# Nanobody design against a Listeria grayi ABM domain protein

The target was an ABM domain-containing protein from Listeria grayi, and the binder a 125-residue nanobody. Residues were numbered sequentially along each chain, not by an antibody scheme.

Target sequence: MDAVFGLLTNFHTKPEDQEKLAEILLRAAEALEDYQTCLQYQVILNANDREVVSVLEVWTDKGHHEASLENPATVEAINEARSLILSVERQKEFDFIGGKGI

Starting nanobody: QVQLVESGGGSVQAGGSLRLSCAASGNLSRNSVLGWFRQGPGKEREGVASIYRSDDDTYYTDSVKGRFTISQDNAKNTIYLQMNSLKPEDTAMYFCAGDRYGYVPLTNPANVDYWGRGTQVTVSS

In silico complex, binder last:
């Protein structure tokens, strides 16, 4: 089995902050461009809920994801985002075991 | 594998002071938020105070503002809770807690990644 590590994070904001948070997270995604162990970092807006921004991440393994939390660009993005985030739903972790696009 | 070990609990008279310590071991991320929850008799576990490891930014629940001070020594991976002007309603089991991401202060137990075993604080009238 060649599963890879995935996680989904849901951030809750004020409606007027949704786009601002999404922009911060998209810059975080750009900073990961050279991370070969980050297979996907997708920022998702819910068409029916202007108070949520979601991030789907796919990594070669959980250890590389945990190590990435020390990346200065990631640290800066989290620090910038803190003022916009009202709450976070508990992250869901899962294994990707195959499919299109991985 | 982060482990949290509390110390410093005990009994004091109202108006007294105690200092709690929580030593962390294992790989704490730079953005980790560490802090304290408490659970009094017949009550739900509530957030008390938390501190951002990266920049020392702090949070306190309203009932302890001005009386409790959270601090950290990152070289020792240790946080402290200085509790002054203690009241009987501060009586509780105090738990060290941690969150590896640092998106929000420690107010919701569901967002905690690491729990300590707790240390009892008893304040007599």
């Amino acid at each position: 089995m060649d599963a890879v590590f995935g996680l989904l994070t849901n951030f809750h904001t004020k409606p007027e902050d949704q786009e601002k948070l999404a922009e911060i997270l998209l810059r975080a995604a750009e900073a990961l461009e050279d991370y070969q162990t980050c297979l996907q970092y997708q920022v998702i807006l819910n068409a029916n809920d202007r108070e949520v921004v979601s991030v789907l991440e796919v990594w070669t393994d959980k250890g590389h994801h945990e190590a990435s939390l020390e990346n200065p660009a990631t640290v800066e993005a989290i620090n910038e985002a803190r003022s916009l985030i009202l709450s976070v739903e508990r992250q869901k972790e899962f294994d990707f075991i195959g499919g299109k696009g991985i | 594998q982060v482990q949290l070990v509390e110390s410093g609990g005990g009994s004091v008279q109202a108006g007294g002071s105690l200092r709690l310590s929580c030593a962390a071991s294992g790989n704490l991320s730079r953005n980790s938020v560490l802090g304290w929850f408490r659970q009094g008799p017949g009550k739900e576990r509530e957030g008390v105070a938390s501190i951002y490891r990266s920049d020392d930014d702090t949070y306190y629940t309203d009932s302890v503002k001005g009386r409790f001070t959270i601090s950290q020594d990152n070289a020792k991976n240790t946080i402290y809770l200085q509790m002054n002007s203690l009241k009987p309603e501060d009586t509780a089991m105090y738990f060290c807690a941690g969150d590896r991401y640092g998106y929000v202060p420690l107010t919701n137990p569901a967002n905690v990644d690491y729990w300590g075993r707790g240390t009892q604080v008893t304040v007599s009238s």

The target's site spanned helices and neighboring strands, with a hydrophobic patch (Phe11, Ile78, Ile85, Val88) and charged residues including Glu66 and Arg82. Initially, the binder's CDR1 lay by target Glu70 and Val75, CDR2 met Arg82, and CDR3 covered the patch and reached Glu66.

All structures and binding effects were predictions from computer-generated interfaces, not measurements. Each round modified the baseline, the best design so far. Substitutions, all in the binder, came in groups, so individual explanations are inferences.

Round 1. With p.Tyr52Glu in CDR2 and p.Tyr103Leu and p.Val104Leu in CDR3, predicted binding got far worse. Binder Tyr52 had rested against target Arg82, Tyr103 on the hydrophobic patch and Val104 beside Ile85. The variant could not be placed reliably; losing both aromatic rings may have removed too much support.

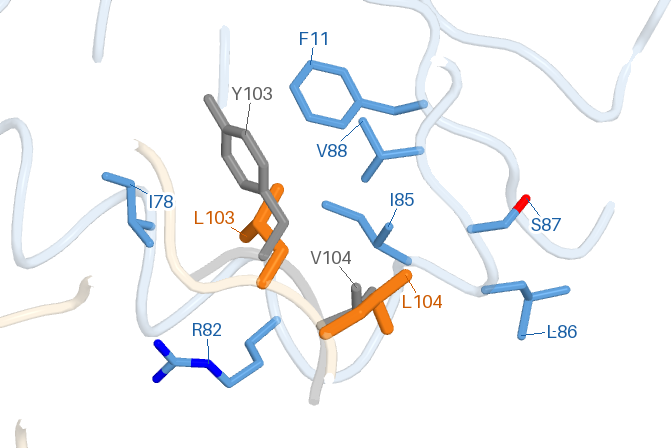
Substitutions p.Tyr103Leu and p.Val104Leu near target Phe11, Ile78 and Ile85, with old side chains gray, new ones orange and target residues blue. These views use one predicted model apiece and draw its polar contacts as dashes; some don't hold up in repeat predictions, and the text doesn't count them.

Round 2. Together, p.Leu28Val (CDR1), p.Tyr52Ala and p.Arg100Lys (CDR3) were predicted to disfavor complex formation. Binder Lys100 preserved the salt bridge to target Glu66, and position 28 stayed peripheral. Ala52, however, only grazed target Arg82, which also lost its salt bridge to binder Asp57. Poorer coverage of that arginine plausibly outweighed new hydrogen bonds elsewhere.

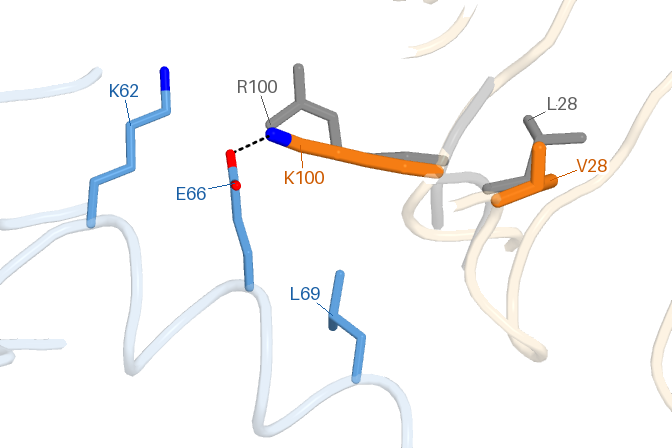
Substitutions p.Arg100Lys and p.Leu28Val, with target Lys62, Glu66 and Leu69.

Round 3. Given p.Asn31Ser (CDR1), p.Tyr103Trp and p.Ala110Asp (CDR3), the nanobody was expected to bind better. Binder Trp103 kept target Phe11, Ile78 and Ile85 and reached Leu25 and Ala81, while Val104 took over Val88. The larger ring probably filled the patch more completely. Ser31 loosened its hold on target Val75 and Ile78, and Asp110 had no stable partner. This became the baseline.

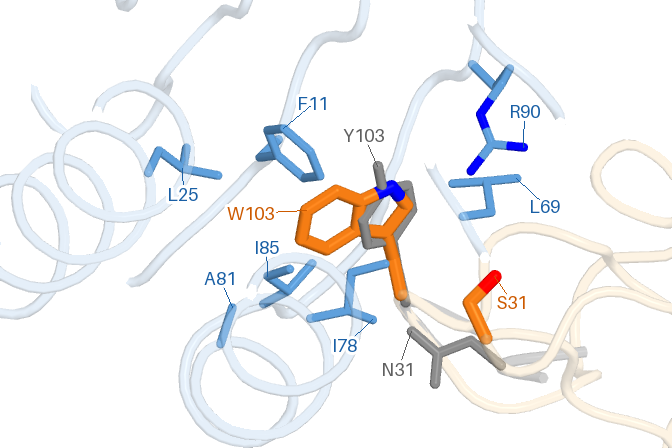
Substitutions p.Tyr103Trp and p.Asn31Ser, with target Phe11, Leu25, Leu69 and Ala81.

Round 4. When it came to p.Leu28Ile, p.Tyr52Phe, and CDR3's p.Asn108Asp and p.Asn111Leu, modelled binding improved. Binder Leu111 settled against target Arg90, which asparagine had only brushed, perhaps because leucine suits arginine's aliphatic stem. Phe52 still covered target Arg82 without a hydroxyl, and that arginine traded its salt bridge with binder Asp57 for a hydrogen bond to the Gly102 backbone. Positions 28 and 108 made little or no contact. All four were carried forward.

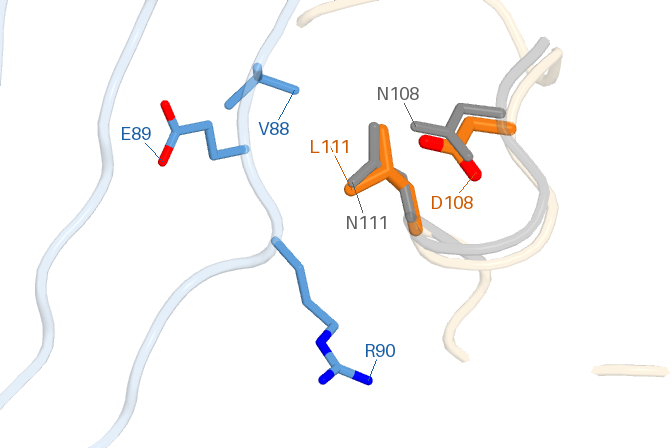
Substitutions p.Asn111Leu and p.Asn108Asp, with target Val88, Glu89 and Arg90.

Round 5. The set p.Ser54Asp, p.Asp55Pro (both CDR2), p.Gly102Leu and p.Val104Thr was predicted to disfavor the complex strongly. Binder Ser54 had hydrogen-bonded to target Asn79, Asp55 and Gly102 had held Arg82, and Val104 had lain against Ile85 and Val88. No dependable pose emerged. Proline removed a partner charge for Arg82, and leucine may have crowded the loop.

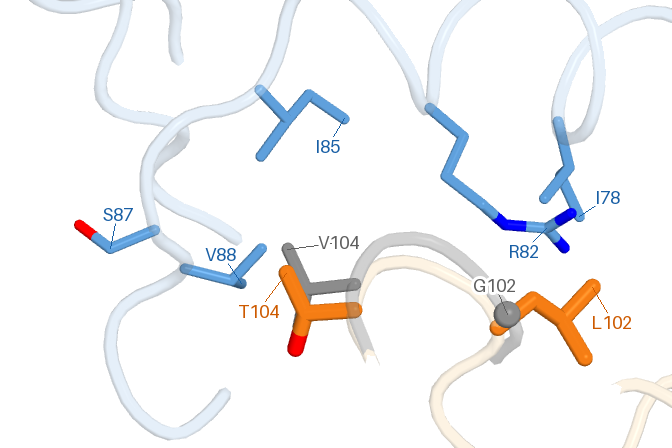
Substitutions p.Gly102Leu and p.Val104Thr, with target Arg82, Ile85 and Val88.

Round 6. With p.Arg30Tyr (CDR1), p.Tyr101Ser (CDR3), p.Trp103Arg and p.Leu111Ile, the nanobody was expected to bind far worse. Binder Arg103 retained only target Phe11, and a charge probably suited that nonpolar patch poorly. Ser101 gave up tyrosine's hydrogen bonds to target His65 and Gln91, and Ile111 slackened against Arg90. Tyr30 kept the backbone hydrogen bond to target Glu70.

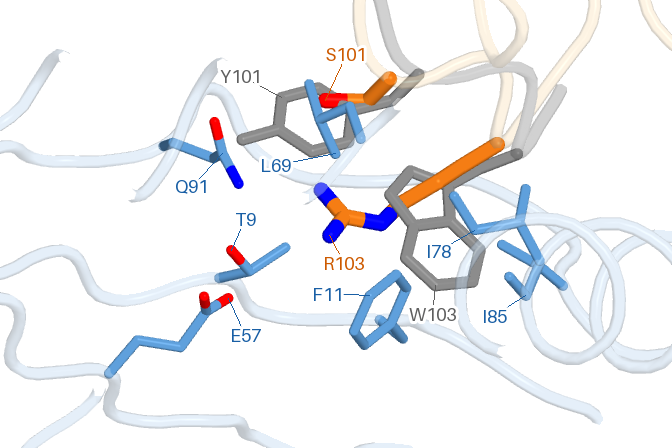
Substitutions p.Trp103Arg and p.Tyr101Ser, with target Phe11, Ile78 and Gln91.

Round 7. For p.Ser29Arg (CDR1), p.Ser31Trp and p.Val104Lys, computed binding got much worse. Binder position 29 shifted from target Leu69 to Glu70, and Trp31 found no lasting contact despite its size. Lys104 hydrogen-bonded to the backbone of target Ile85 but left Val88, probably a poor exchange for valine's compact hydrophobic fit.

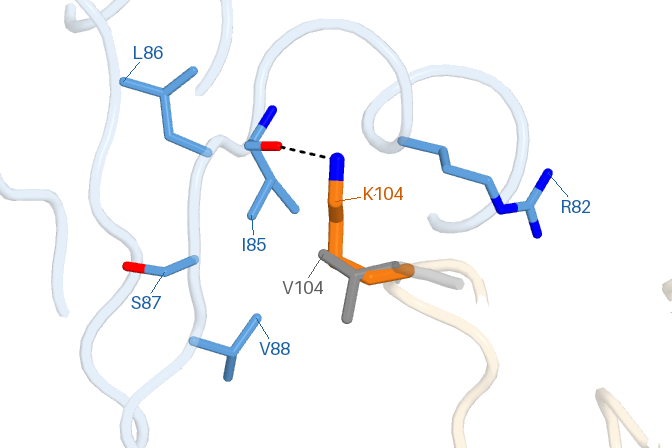
Substitution p.Val104Lys, with target Ile85, Ser87 and Val88.

Round 8. Combining p.Ser29Asn, p.Arg30Tyr, p.Phe52Thr and p.Arg100Asp likely disfavored complex formation, according to the prediction. Binder Asp100 lost the salt bridge to target Glu66 and brought a negative charge toward that acid, a plausible cost. Asn29, Tyr30 and Thr52 kept their respective contacts with target Leu69, Glu70 and Arg82.

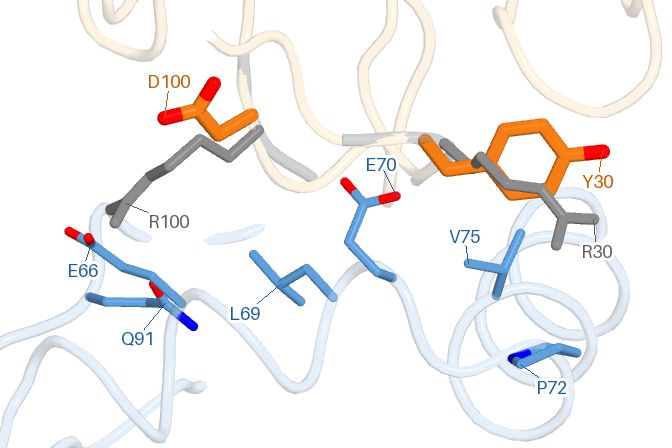
Substitutions p.Arg30Tyr and p.Arg100Asp, with target Glu66, Glu70 and Val75.

Round 9. Once p.Ser31Ala, p.Tyr101Asn and p.Gly102Asp were made, the nanobody was predicted to bind far worse. Binder Asp102 added a salt bridge to target Arg82, and Asn101 still hydrogen-bonded to Gln91. Yet Ala31 disengaged, and CDR1 lost its hold on target Leu69 and Glu70, although binder Arg30 paired with Glu66. The new charge pairs apparently could not compensate.

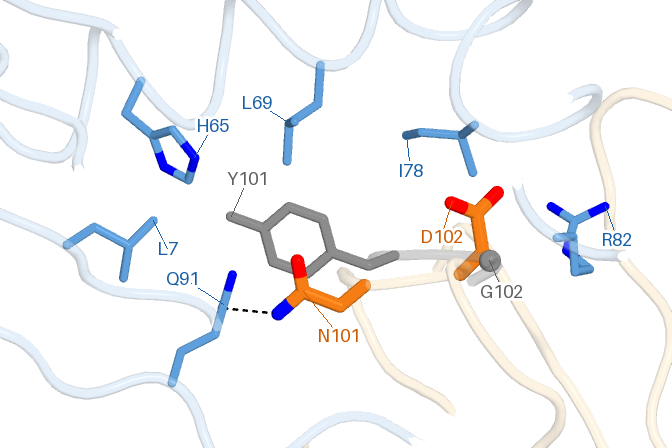
Substitutions p.Tyr101Asn and p.Gly102Asp, with target Leu69, Arg82 and Gln91.

Round 10. As for p.Ser29Asn, p.Asp110Glu and p.Leu111Arg, predicted binding declined. Binder Asn29 added contact with target Glu70, and the Glu110 backbone hydrogen-bonded to Arg90. Position 111 moved from target Arg90 to Val88, possibly reflecting repulsion between the arginines.

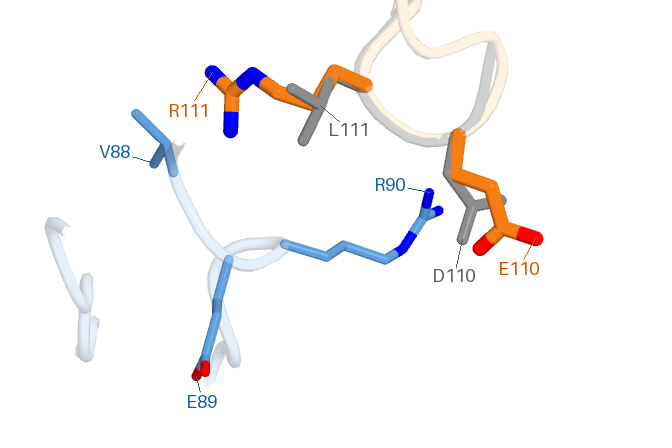
Substitutions p.Leu111Arg and p.Asp110Glu, with target Val88, Glu89 and Arg90.

Round 11. The trio p.Ser31Thr, p.Asp110Ala and p.Leu111His was computed to disfavor the complex. Binder Thr31 pressed more closely on target Leu69, Val75 and Ile78, the Ala110 backbone hydrogen-bonded to Arg90, and His111 stayed against that arginine. These contacts did not explain the decline.

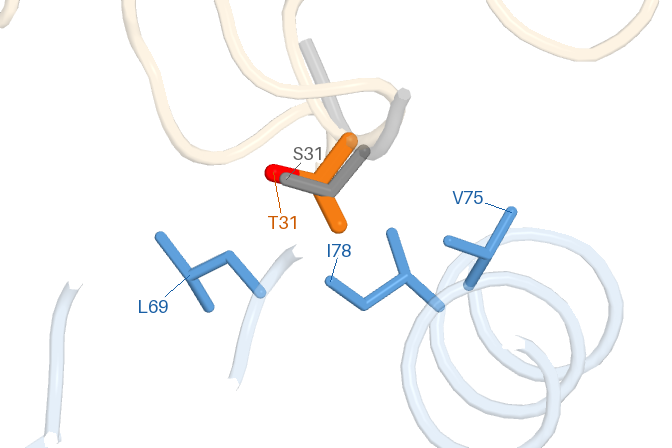
Substitution p.Ser31Thr, with target Leu69, Val75 and Ile78.

Round 12. Carrying p.Ile28His, p.Ser54Met, p.Gly102Phe and p.Val104Ser, the nanobody was expected to bind far worse. No credible pose was found. Methionine lacked the hydroxyl that binder Ser54 had offered target Asn79, and serine offered Ile85 and Val88 little nonpolar surface. As in round 5, bulk at binder position 102 may have interfered near target Arg82.

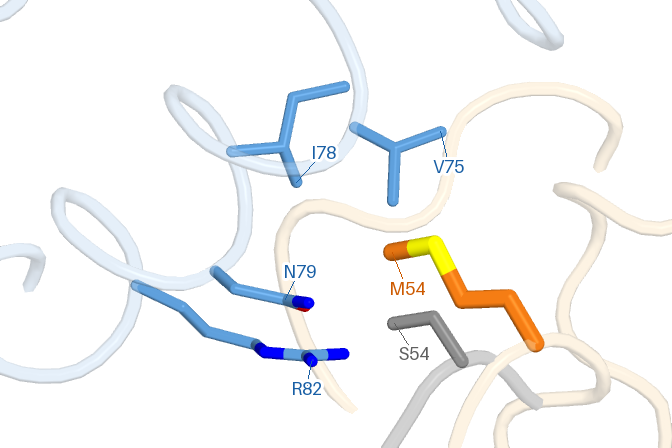
Substitution p.Ser54Met, with target Ile78, Asn79 and Arg82.

Round 13. With p.Ser31Arg, p.Arg100Tyr, p.Tyr101Lys and p.Gly102Ser, modelled binding fell sharply. Binder Arg31 lay against target Leu69 and Ile78, while Lys101 touched Gln91 without hydrogen bonding. Tyr100 met target Glu66 but could not form a salt bridge, and Ser102 lost the backbone hydrogen bond to Arg82. Losing both polar anchors probably contributed.

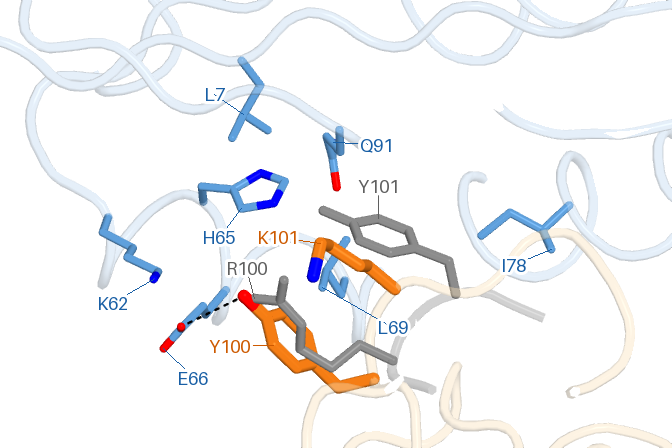
Substitutions p.Tyr101Lys and p.Arg100Tyr, with target Glu66, Leu69 and Gln91.

Round 14. Jointly, p.Ser29Pro, p.Ser31Asn, p.Trp103Tyr and p.Leu111Asn were predicted to disfavor complex formation heavily. Binder Pro29 left target Leu69, and the others restored starting residues. Asn31 regained target Val75 and Ile78, but Tyr103 fell short of Leu25 and Ala81. Asn111 exchanged packing for hydrogen bonds with target Val88 and Arg90. Lost nonpolar contact seemed the likeliest cost.

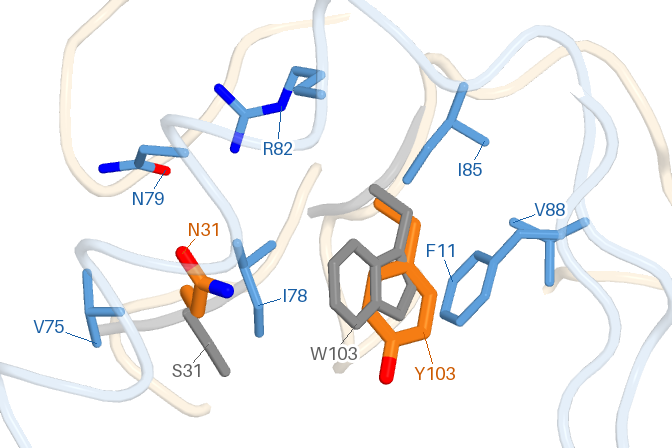
Substitutions p.Trp103Tyr and p.Ser31Asn, with target Phe11, Val75 and Ile78.

Round 15. With p.Asp57Lys (CDR2), p.Asp99Ala (CDR3) and p.Tyr101Ala, the nanobody was expected to bind better. Binder positions 57 and 99 had no steady contacts before or after, and Ala101 surrendered tyrosine's bonds to target His65 and Gln91. Meanwhile, binder Ser31 closed on target Leu69 and hydrogen-bonded to its backbone, and Arg100 drew against Glu66. The loops may have seated better, and Tyr101 was dispensable in this setting. This became the baseline.

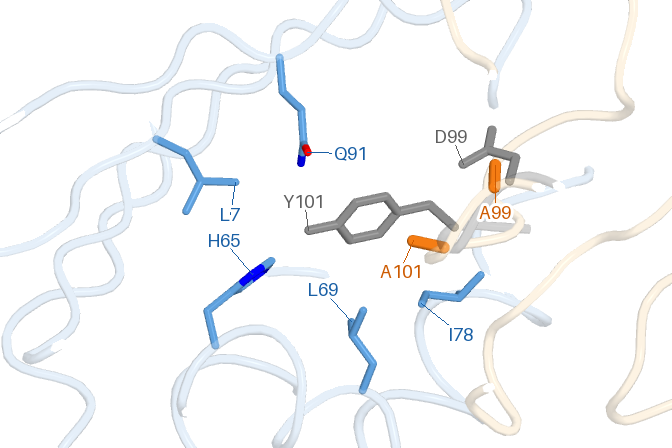
Substitutions p.Tyr101Ala and p.Asp99Ala, with target His65, Leu69 and Gln91.

Round 16. When it came to p.Ser29Gln, p.Trp103Phe and p.Leu111Phe, predicted binding got worse. Binder Gln29 stayed on target Leu69, Phe111 added Glu89, and Arg100 gained a salt bridge to Glu93. However, Phe103 missed target Leu25 and Ala81, and binder Ser31 lost its hydrogen bond. The smaller ring at 103 probably underfilled the patch.

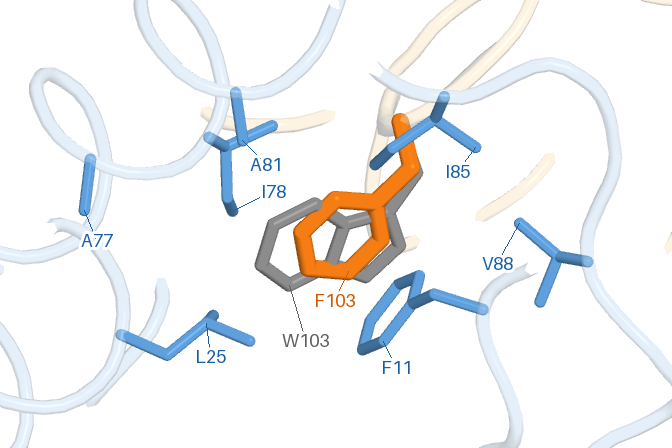
Substitution p.Trp103Phe, with target Phe11, Leu25 and Ala81.

The best design came from round 15 and accumulated the substitutions of rounds 3, 4 and 15. Its interface was modelled with confidence, and its predicted binding far exceeded the starting nanobody's.

Final nanobody: QVQLVESGGGSVQAGGSLRLSCAASGNISRSSVLGWFRQGPGKEREGVASIFRSDDKTYYTDSVKGRFTISQDNAKNTIYLQMNSLKPEDTAMYFCAGARAGWVPLTDPDLVDYWGRGTQVTVSS

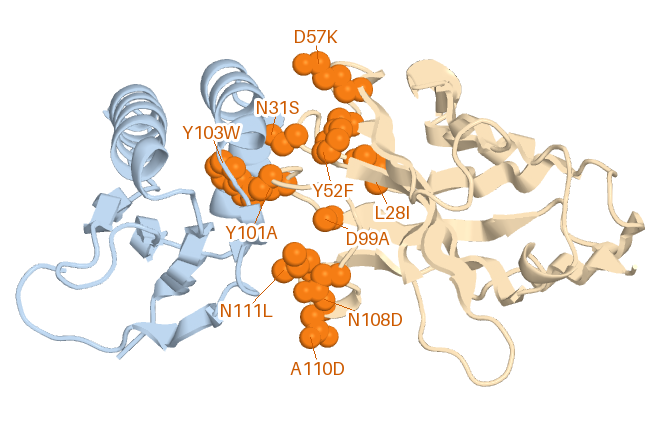
The final complex, with the target pale blue, the binder pale orange and side chains differing from the start as orange spheres.

Overall, the predictions favored a CDR3 with tryptophan at 103 filling the target's hydrophobic patch, valine at 104 against Ile85 and Val88, and leucine at 111 against Val88 and Arg90. Target Arg82 was best served by binder Phe52, Asp55 and the Gly102 backbone, with Ser54 bonding to nearby Asn79. Binder Arg100 complemented target Glu66, while the small Ser29 and Ser31 and the Arg30 backbone held Leu69 and Glu70. Alanine sufficed at binder position 101.

Although no substitution was tested alone, the predictions argued against smaller or charged residues at binder position 103, polar ones at 104, any side chain at 102, bulk at 31, and loss of the ring at 52 or the positive charge at 100. Extra hydrogen bonds or salt bridges were no guarantee of better predicted binding.